# Side-chain swaps in a nanobody against a DUF1007 protein

The target is a DUF1007 domain-containing protein from Pseudomonadota.

Target sequence: MFTNGVIKVGGRLAGIFTRSGHQLLILLGLLGVSDLATAHPHVFIDYSLQARVQGTQLVQLEARMVLDPFSTTNVMSQFDLNSNNQLDEDEKRQVIALLNESMEKTHYFFWMLKDDELVPMANIVITDAAVENKAVVYHLLIEPEAPVPLTSKVELSFLDPENYFDLAPVEKEALQFLGTTPCHYQAIDAMEADKRDLVPVDWITFSCKDS

Starting nanobody, numbered sequentially rather than by an antibody scheme: DVQLVESGGGLVQAGGSLRVSCAASGRIDSRLVIGWFRQAPGKEREFVAAILVSAGIEYYADSVKGRFTISRDSAKNTVYLQMNSLKPEDTAVYYCAAHHFTVDFDPYDQDEYRYWGQGTQVTVSS

A model of the two together, with the target as the first chain:
Amino acid sequence: MFTNGVIKVGGRLAGIFTRSGHQLLILLGLLGVSDLATAHPHVFIDYSLQARVQGTQLVQLEARMVLDPFSTTNVMSQFDLNSNNQLDEDEKRQVIALLNESMEKTHYFFWMLKDDELVPMANIVITDAAVENKAVVYHLLIEPEAPVPLTSKVELSFLDPENYFDLAPVEKEALQFLGTTPCHYQAIDAMEADKRDLVPVDWITFSCKDS
Amino acid sequence: DVQLVESGGGLVQAGGSLRVSCAASGRIDSRLVIGWFRQAPGKEREFVAAILVSAGIEYYADSVKGRFTISRDSAKNTVYLQMNSLKPEDTAVYYCAAHHFTVDFDPYDQDEYRYWGQGTQVTVSS
Repeated sequence: MFTNGVIKVGGRLAGIFTRSGHQLLILLGLLGVSDLATAHPHVFIDYSLQARVQGTQLVQLEARMVLDPFSTTNVMSQFDLNSNNQLDEDEKRQVIALLNESMEKTHYFFWMLKDDELVPMANIVITDAAVENKAVVYHLLIEPEAPVPLTSKVELSFLDPENYFDLAPVEKEALQFLGTTPCHYQAIDAMEADKRDLVPVDWITFSCKDS
Repeated sequence: DVQLVESGGGLVQAGGSLRVSCAASGRIDSRLVIGWFRQAPGKEREFVAAILVSAGIEYYADSVKGRFTISRDSAKNTVYLQMNSLKPEDTAVYYCAAHHFTVDFDPYDQDEYRYWGQGTQVTVSS
């Protein structure tokens, strides 16, 4: 847990941030040209979530993160050594190890707030990297220290404060509940929340029927 | 929502040059793609060029590569299409279109663009 700065997320809570994680992610198949201090994204990721629930309690999340075609090409040019358009088991293990080393330093770009306070996480880890539909896809496991009551004000997002990575929820079914729950999610477009944030943030929020 | 206003169309001699502009307003984020399409009389609308405004990634139809250049002015939220070595077959209404990029977005497909301008006429006389 190391930081050279504190960054405001959603205008409420500052997260821990380290710049060395971005350097490692750039080296994971990216040959960026003079982009270390850029104000525009170089990697675009669309994500979707599966939320394991027990009633109104969130127990864990799994994220599926799909890379843009340029980033996919960069990863594959570095790691698909036999050029079969797949990551074999050795290549997959290398990518996963490098991702976890680097993304730990950036909190995996993941932020969850309960009543405007950061939710403690027991574990966040990349569990798989594969090619799906010609795109590189990363799978992320997210485990809070304790079940999170979705009857509270709960919000989550993926955000890179340096804007090198642009992460956005998929347009349809950004979150799927695993288990029976009276709760629903909403995806709040960054423009709808723009008045509160220095950097636009797409939020996923929850609401539960009175139960 | 994104609003788009084209300008700069007109009449030009074959072999000449013309620059059309697309001013964008409303929701401007890092995912904004602005594209140019054109429709000649009696023909279907076709892709010309597009740019991912934040990263400057450019896309061109084969028929315009080397003659047309798409560019941006981020300070004014404006995208330009510089059209050089114009031919009579470039005569068309040029439409600006926009979409918020997703990783599976196809910049060449007009049906993927949500927002459209009203168009500007470009006429190339022989």

All structures and binding effects here are computed, and none has been tested by experiment.

## 1. R31K

Swapping in R31K is predicted to leave the nanobody a much weaker binder. In CDR1, R31 lies against target F44 and D166, forms salt bridges with D46 and D166, and hydrogen-bonds to the backbone of I45 and D166. The lysine mutant has no reliable placement. Lysine keeps the charge, so arginine's flat, hydrogen-bonding guanidinium group probably matters too. The starting design remains the parent, meaning the best design so far.

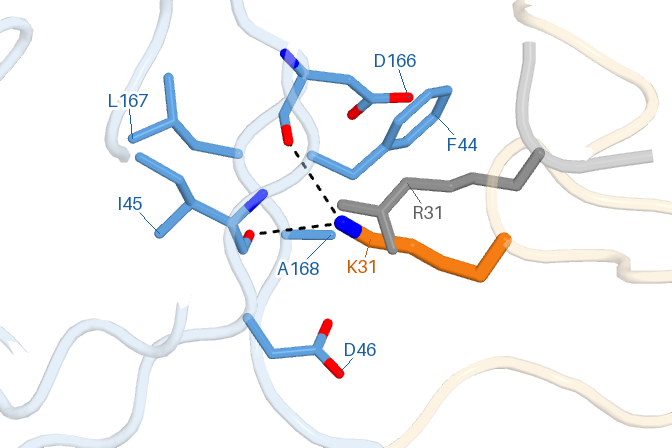
R31K near target F44, D46 and D166, with the old side chain gray, the new one orange and target residues blue. Throughout, dashed lines are the polar contacts of just the one model drawn; the text counts only contacts that most of the models share.

## 2. R31L

When R31L is modeled, the complex is strongly destabilized, and its arrangement becomes uncertain. Leucine could in principle cover target F44, but it offers nothing to the acidic D46 and D166. Hydrophobic contact alone seems insufficient, and R31 stays.

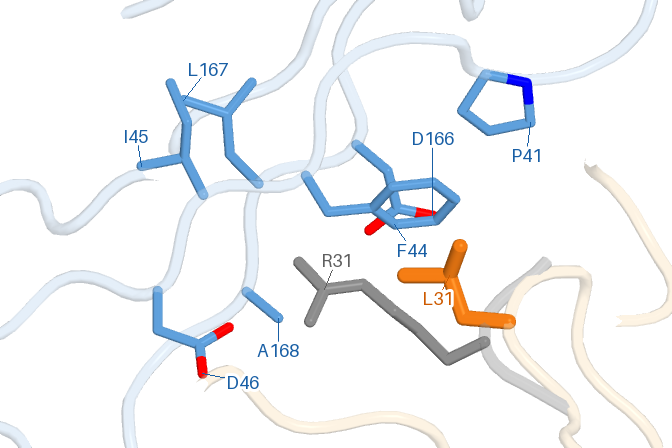
R31L, laid onto the parent's pose, near target F44, D46 and D166.

## 3. F101Y

For F101Y, predicted affinity shows a large improvement over the parent. In CDR3, F101 touches target F44 and D68, whereas Y101 keeps only F44. Binder D29 also comes near target D189, a like charge. Tyrosine preserves the ring and adds a hydroxyl, but these contacts do not explain the gain. This mutant becomes the parent.

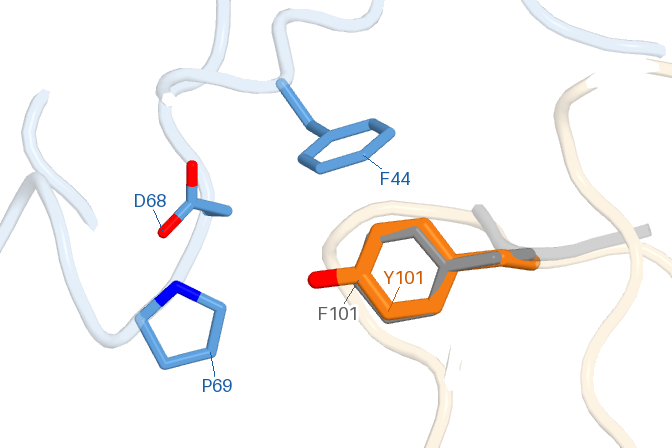
F101Y beside target F44, D68 and P69.

## 4. V103L

Compared with the parent, V103L produces much looser predicted binding. V103, in CDR3, nestles among target F44, I45, D46, V66, L67 and D68, and its backbone hydrogen-bonds to D46. The mutant cannot be placed with confidence. Leucine is also hydrophobic but reaches farther, which suggests a site with little spare room.

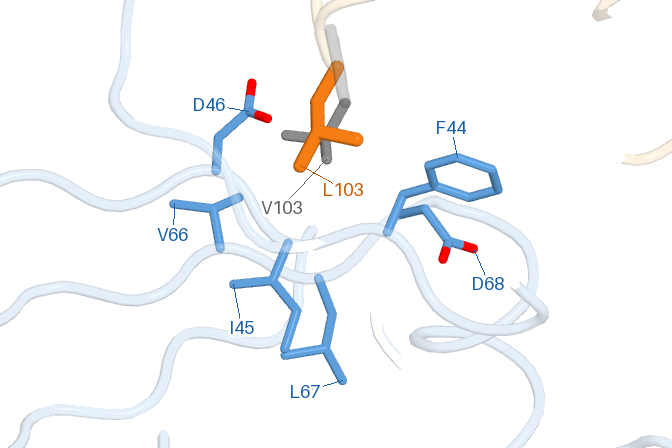
V103L among target F44 to D46 and V66 to D68.

## 5. V103N

The predicted consequence of V103N for complex formation is a large loss. N103 keeps the backbone bond to target D46 and adds hydrogen bonds to the backbone of F44 and V66, but its packing shrinks to D46 and D68. The nanobody shifts, and its R27 loses a salt bridge to target D189. The new bonds apparently cannot replace valine's fit.

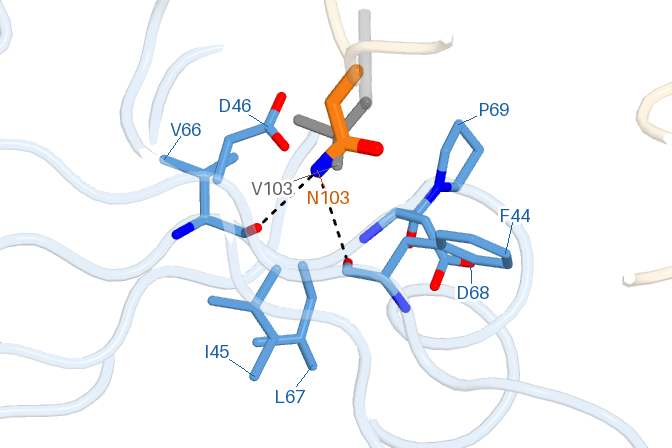
V103N with target F44, D46, V66 and D68.

## 6. L52E

Introducing L52E is expected to weaken binding greatly. L52, in CDR2, rests on target F44, while E52 finds no lasting partner. The nanobody moves and its A55 also leaves F44, although its R27 and T102 gain packing against target D189 and E171, respectively. A carboxylate is probably a poor cover for an aromatic ring, and the parent keeps leucine.

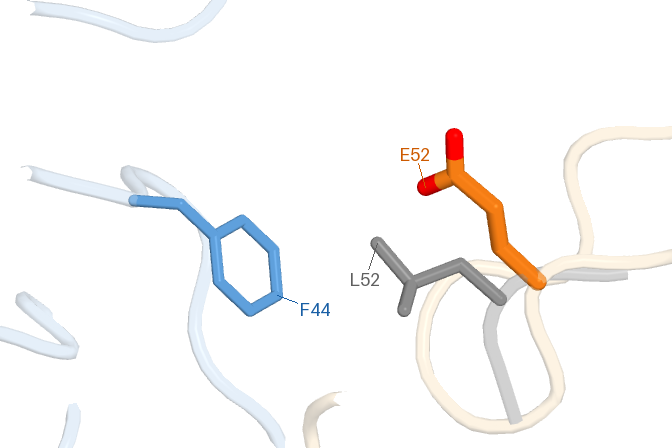
L52E beside target F44.

## 7. Y101W

With Y101W, the modeled complex is far less stable. Y101 leans on target F44, but the tryptophan mutant has no dependable binding geometry. Being aromatic is evidently not enough here, and the larger indole may not fit.

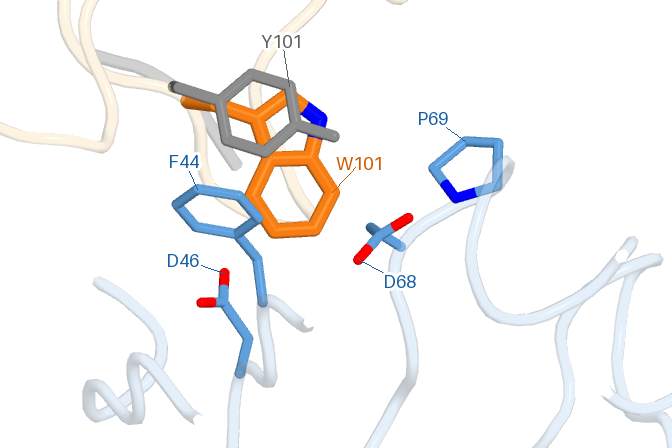
Y101W near target F44, D46, D68 and P69.

## 8. V103G

Predicted affinity for V103G declines steeply from the parent's, and no convincing complex emerges. Glycine removes the side chain that fills the space between target F44 to D46 and V66 to D68, and it may loosen the loop. With larger, polar and smaller replacements all losing, valine's compact hydrophobic shape appears important.

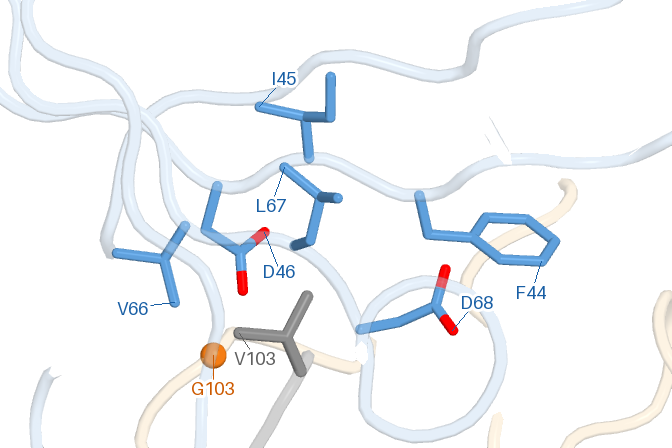
V103G amid target F44, I45, D46, V66, L67 and D68.

## 9. R31E

Relative to the parent, R31E gives far looser computed binding, with no trustworthy placement. The swap puts a negative charge where arginine pairs with target D46 and D166. Repulsion probably compounds the loss of the guanidinium group, a loss shared with the lysine and leucine mutants.

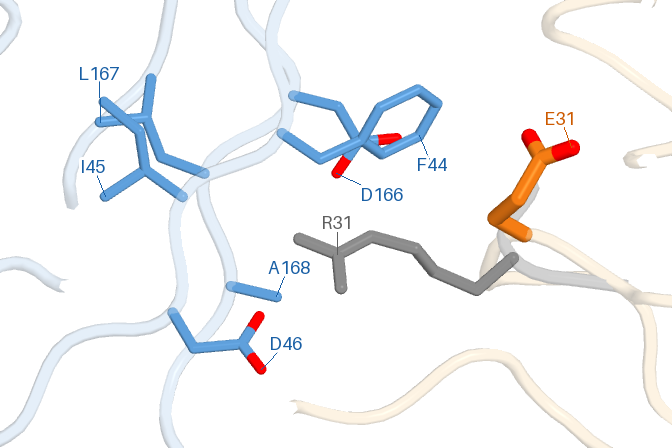
R31E, overlaid on the parent's pose, near target F44, D46 and D166.

## 10. S30D

S30D brings a predicted gain in complex formation. In CDR1, S30 hydrogen-bonds to target D166. D30 instead bonds to target N163 and sits against P41, though it lies near the like charge of D166.

Elsewhere, binder T102 meets target E171, binder D29 moves away from target D189, and binder D104 approaches target D46, another like charge. The new contacts plausibly outweigh the repulsion. The parent now carries S30D and F101Y.

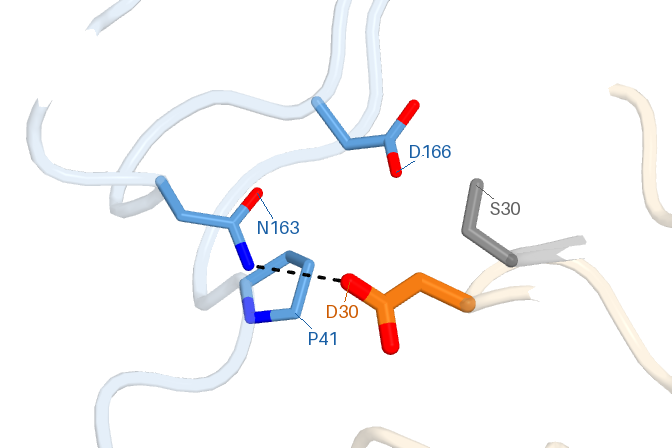
S30D with target P41, N163 and D166.

## 11. A55L

Swapping in A55L is predicted to make a much weaker binder. Both side chains at this CDR2 position touch target F44, and the mutant even adds a hydrogen bond from binder H99 to target E171. The contacts leave the loss unexplained, although crowding is possible. Alanine stays.

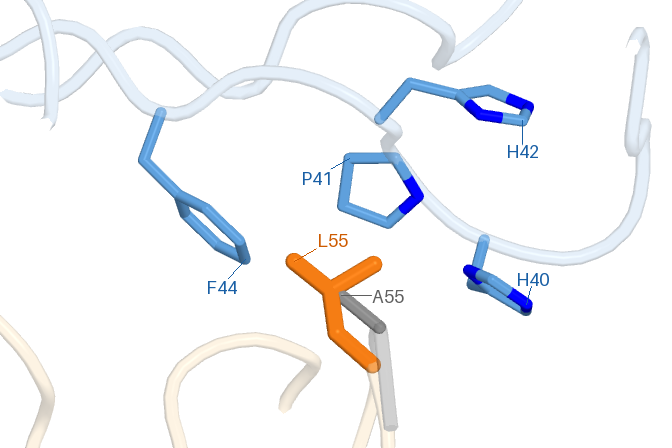
A55L near target H40, P41, H42 and F44.

## 12. Y101L

Modeling Y101L destabilizes the complex severely and leaves its geometry unresolved. Leucine is hydrophobic but lacks the flat ring that Y101 sets against target F44. Taken with the phenylalanine and tryptophan results, this suggests that both ring size and the hydroxyl matter.

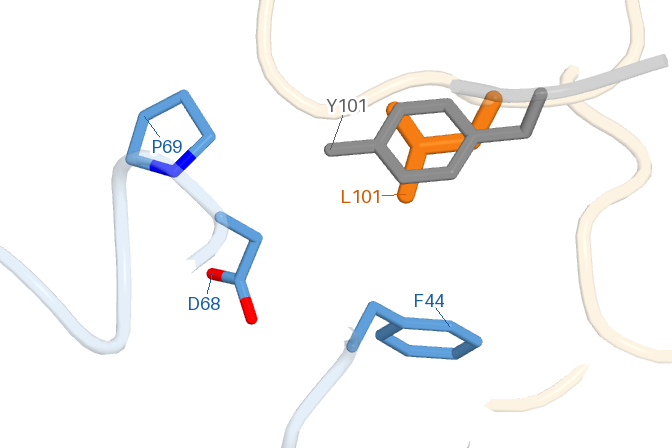
Y101L beside target F44, D68 and P69.

## 13. I57W

For I57W, predicted affinity improves on the parent's. I57, in CDR2, touches target F70 in the starting design but has no consistent contact in the current parent. W57 reaches target F44, D68 and F70, while binder T102 loses its contact with target E171. The broad indole likely covers a partly aromatic surface that isoleucine cannot span. I57W joins the parent.

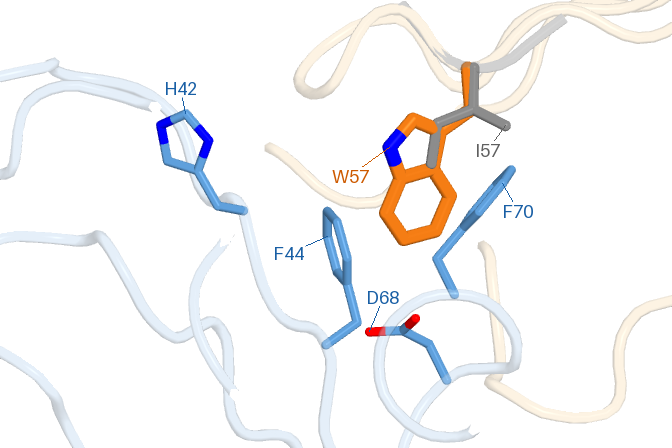
I57W with target H42, F44, D68 and F70.

## 14. R31K

Against this updated parent, R31K again produces much looser predicted binding and no reliable placement. R31 still makes its salt bridges to target D46 and D166, along with its bonds to the target backbone. The gains elsewhere do not appear to make that network dispensable.

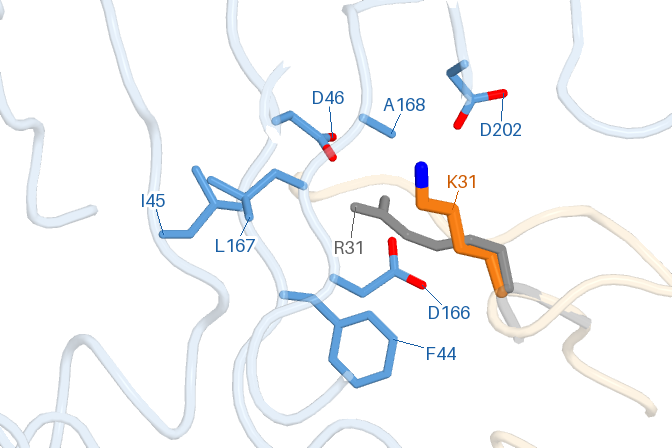
R31K, superimposed on the current parent's pose, near target I45, D46 and D166.

## 15. D30Y

The computed effect of D30Y on complex formation is a loss. Y30 keeps the contact with target P41 and the hydrogen bond to N163, adds packing on N163 and a bond to the backbone of A39, and removes the like charge near D166. These seemingly favorable changes do not account for the result, so a richer set of contacts need not mean a better design.

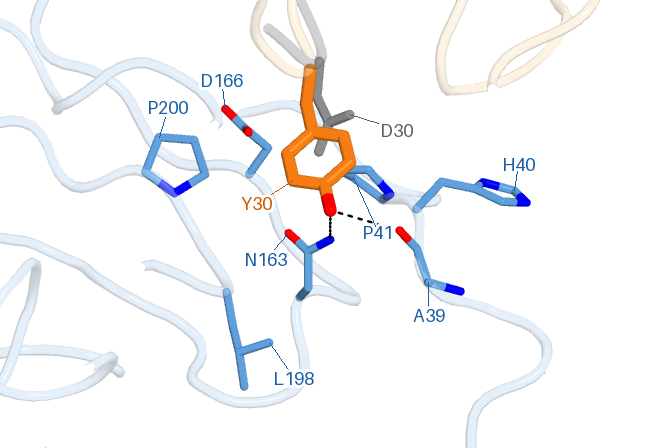
D30Y near target A39, P41, N163 and D166.

## 16. D30L

Putting in D30L is expected to leave a weaker binder. L30 still touches target P41 but cannot hydrogen-bond to N163. That bond is unlikely to be the whole story, since tyrosine makes it and also loses. The position may prefer a compact polar side chain that reaches N163, and D30 stays.

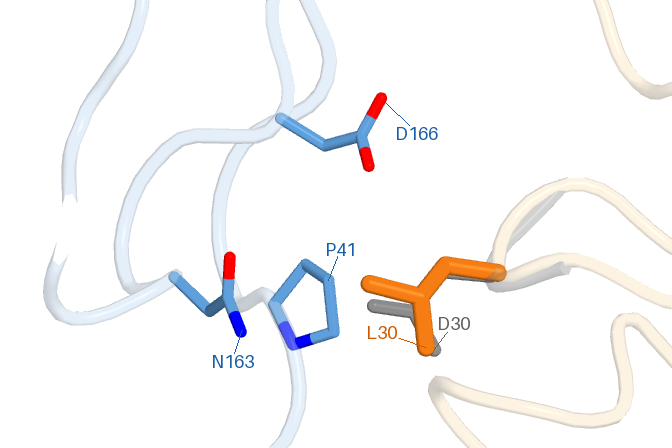
D30L beside target P41, N163 and D166.

## What this target wants from a binder

The best design carries S30D, I57W and F101Y. Its interface is modeled with confidence, and it is predicted to bind far better than the start.

Final nanobody: DVQLVESGGGLVQAGGSLRVSCAASGRIDDRLVIGWFRQAPGKEREFVAAILVSAGWEYYADSVKGRFTISRDSAKNTVYLQMNSLKPEDTAVYYCAAHHYTVDFDPYDQDEYRYWGQGTQVTVSS

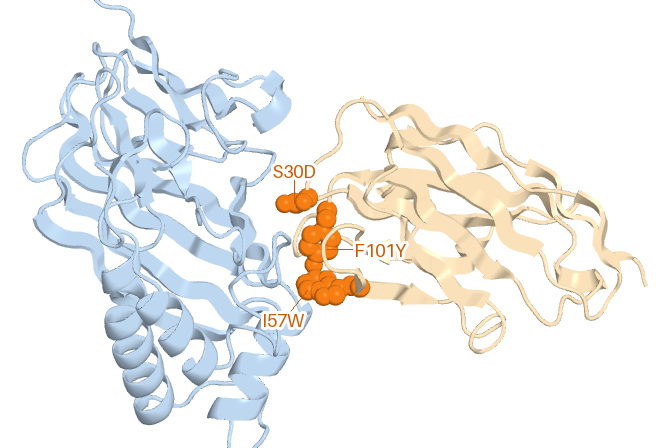
The final complex, with the target pale blue, the binder pale orange and the S30D, I57W and F101Y side chains as orange spheres.

The predictions favor a binder that surrounds target F44 and bonds to the nearby strands. They call for arginine at binder position 31, facing target D46 and D166, valine in the snug site at 103, and tyrosine at 101. In CDR2, they favor hydrophobic leucine at 52, small alanine at 55 and a broad tryptophan at 57 that extends to target F70. Aspartate fares best of the residues tried at 30.

The same predictions argue against replacing binder R31, even with lysine, changing the size or polarity of V103, or putting tryptophan or leucine at 101. They also discourage an acid at 52 and extra bulk at 30 or 55.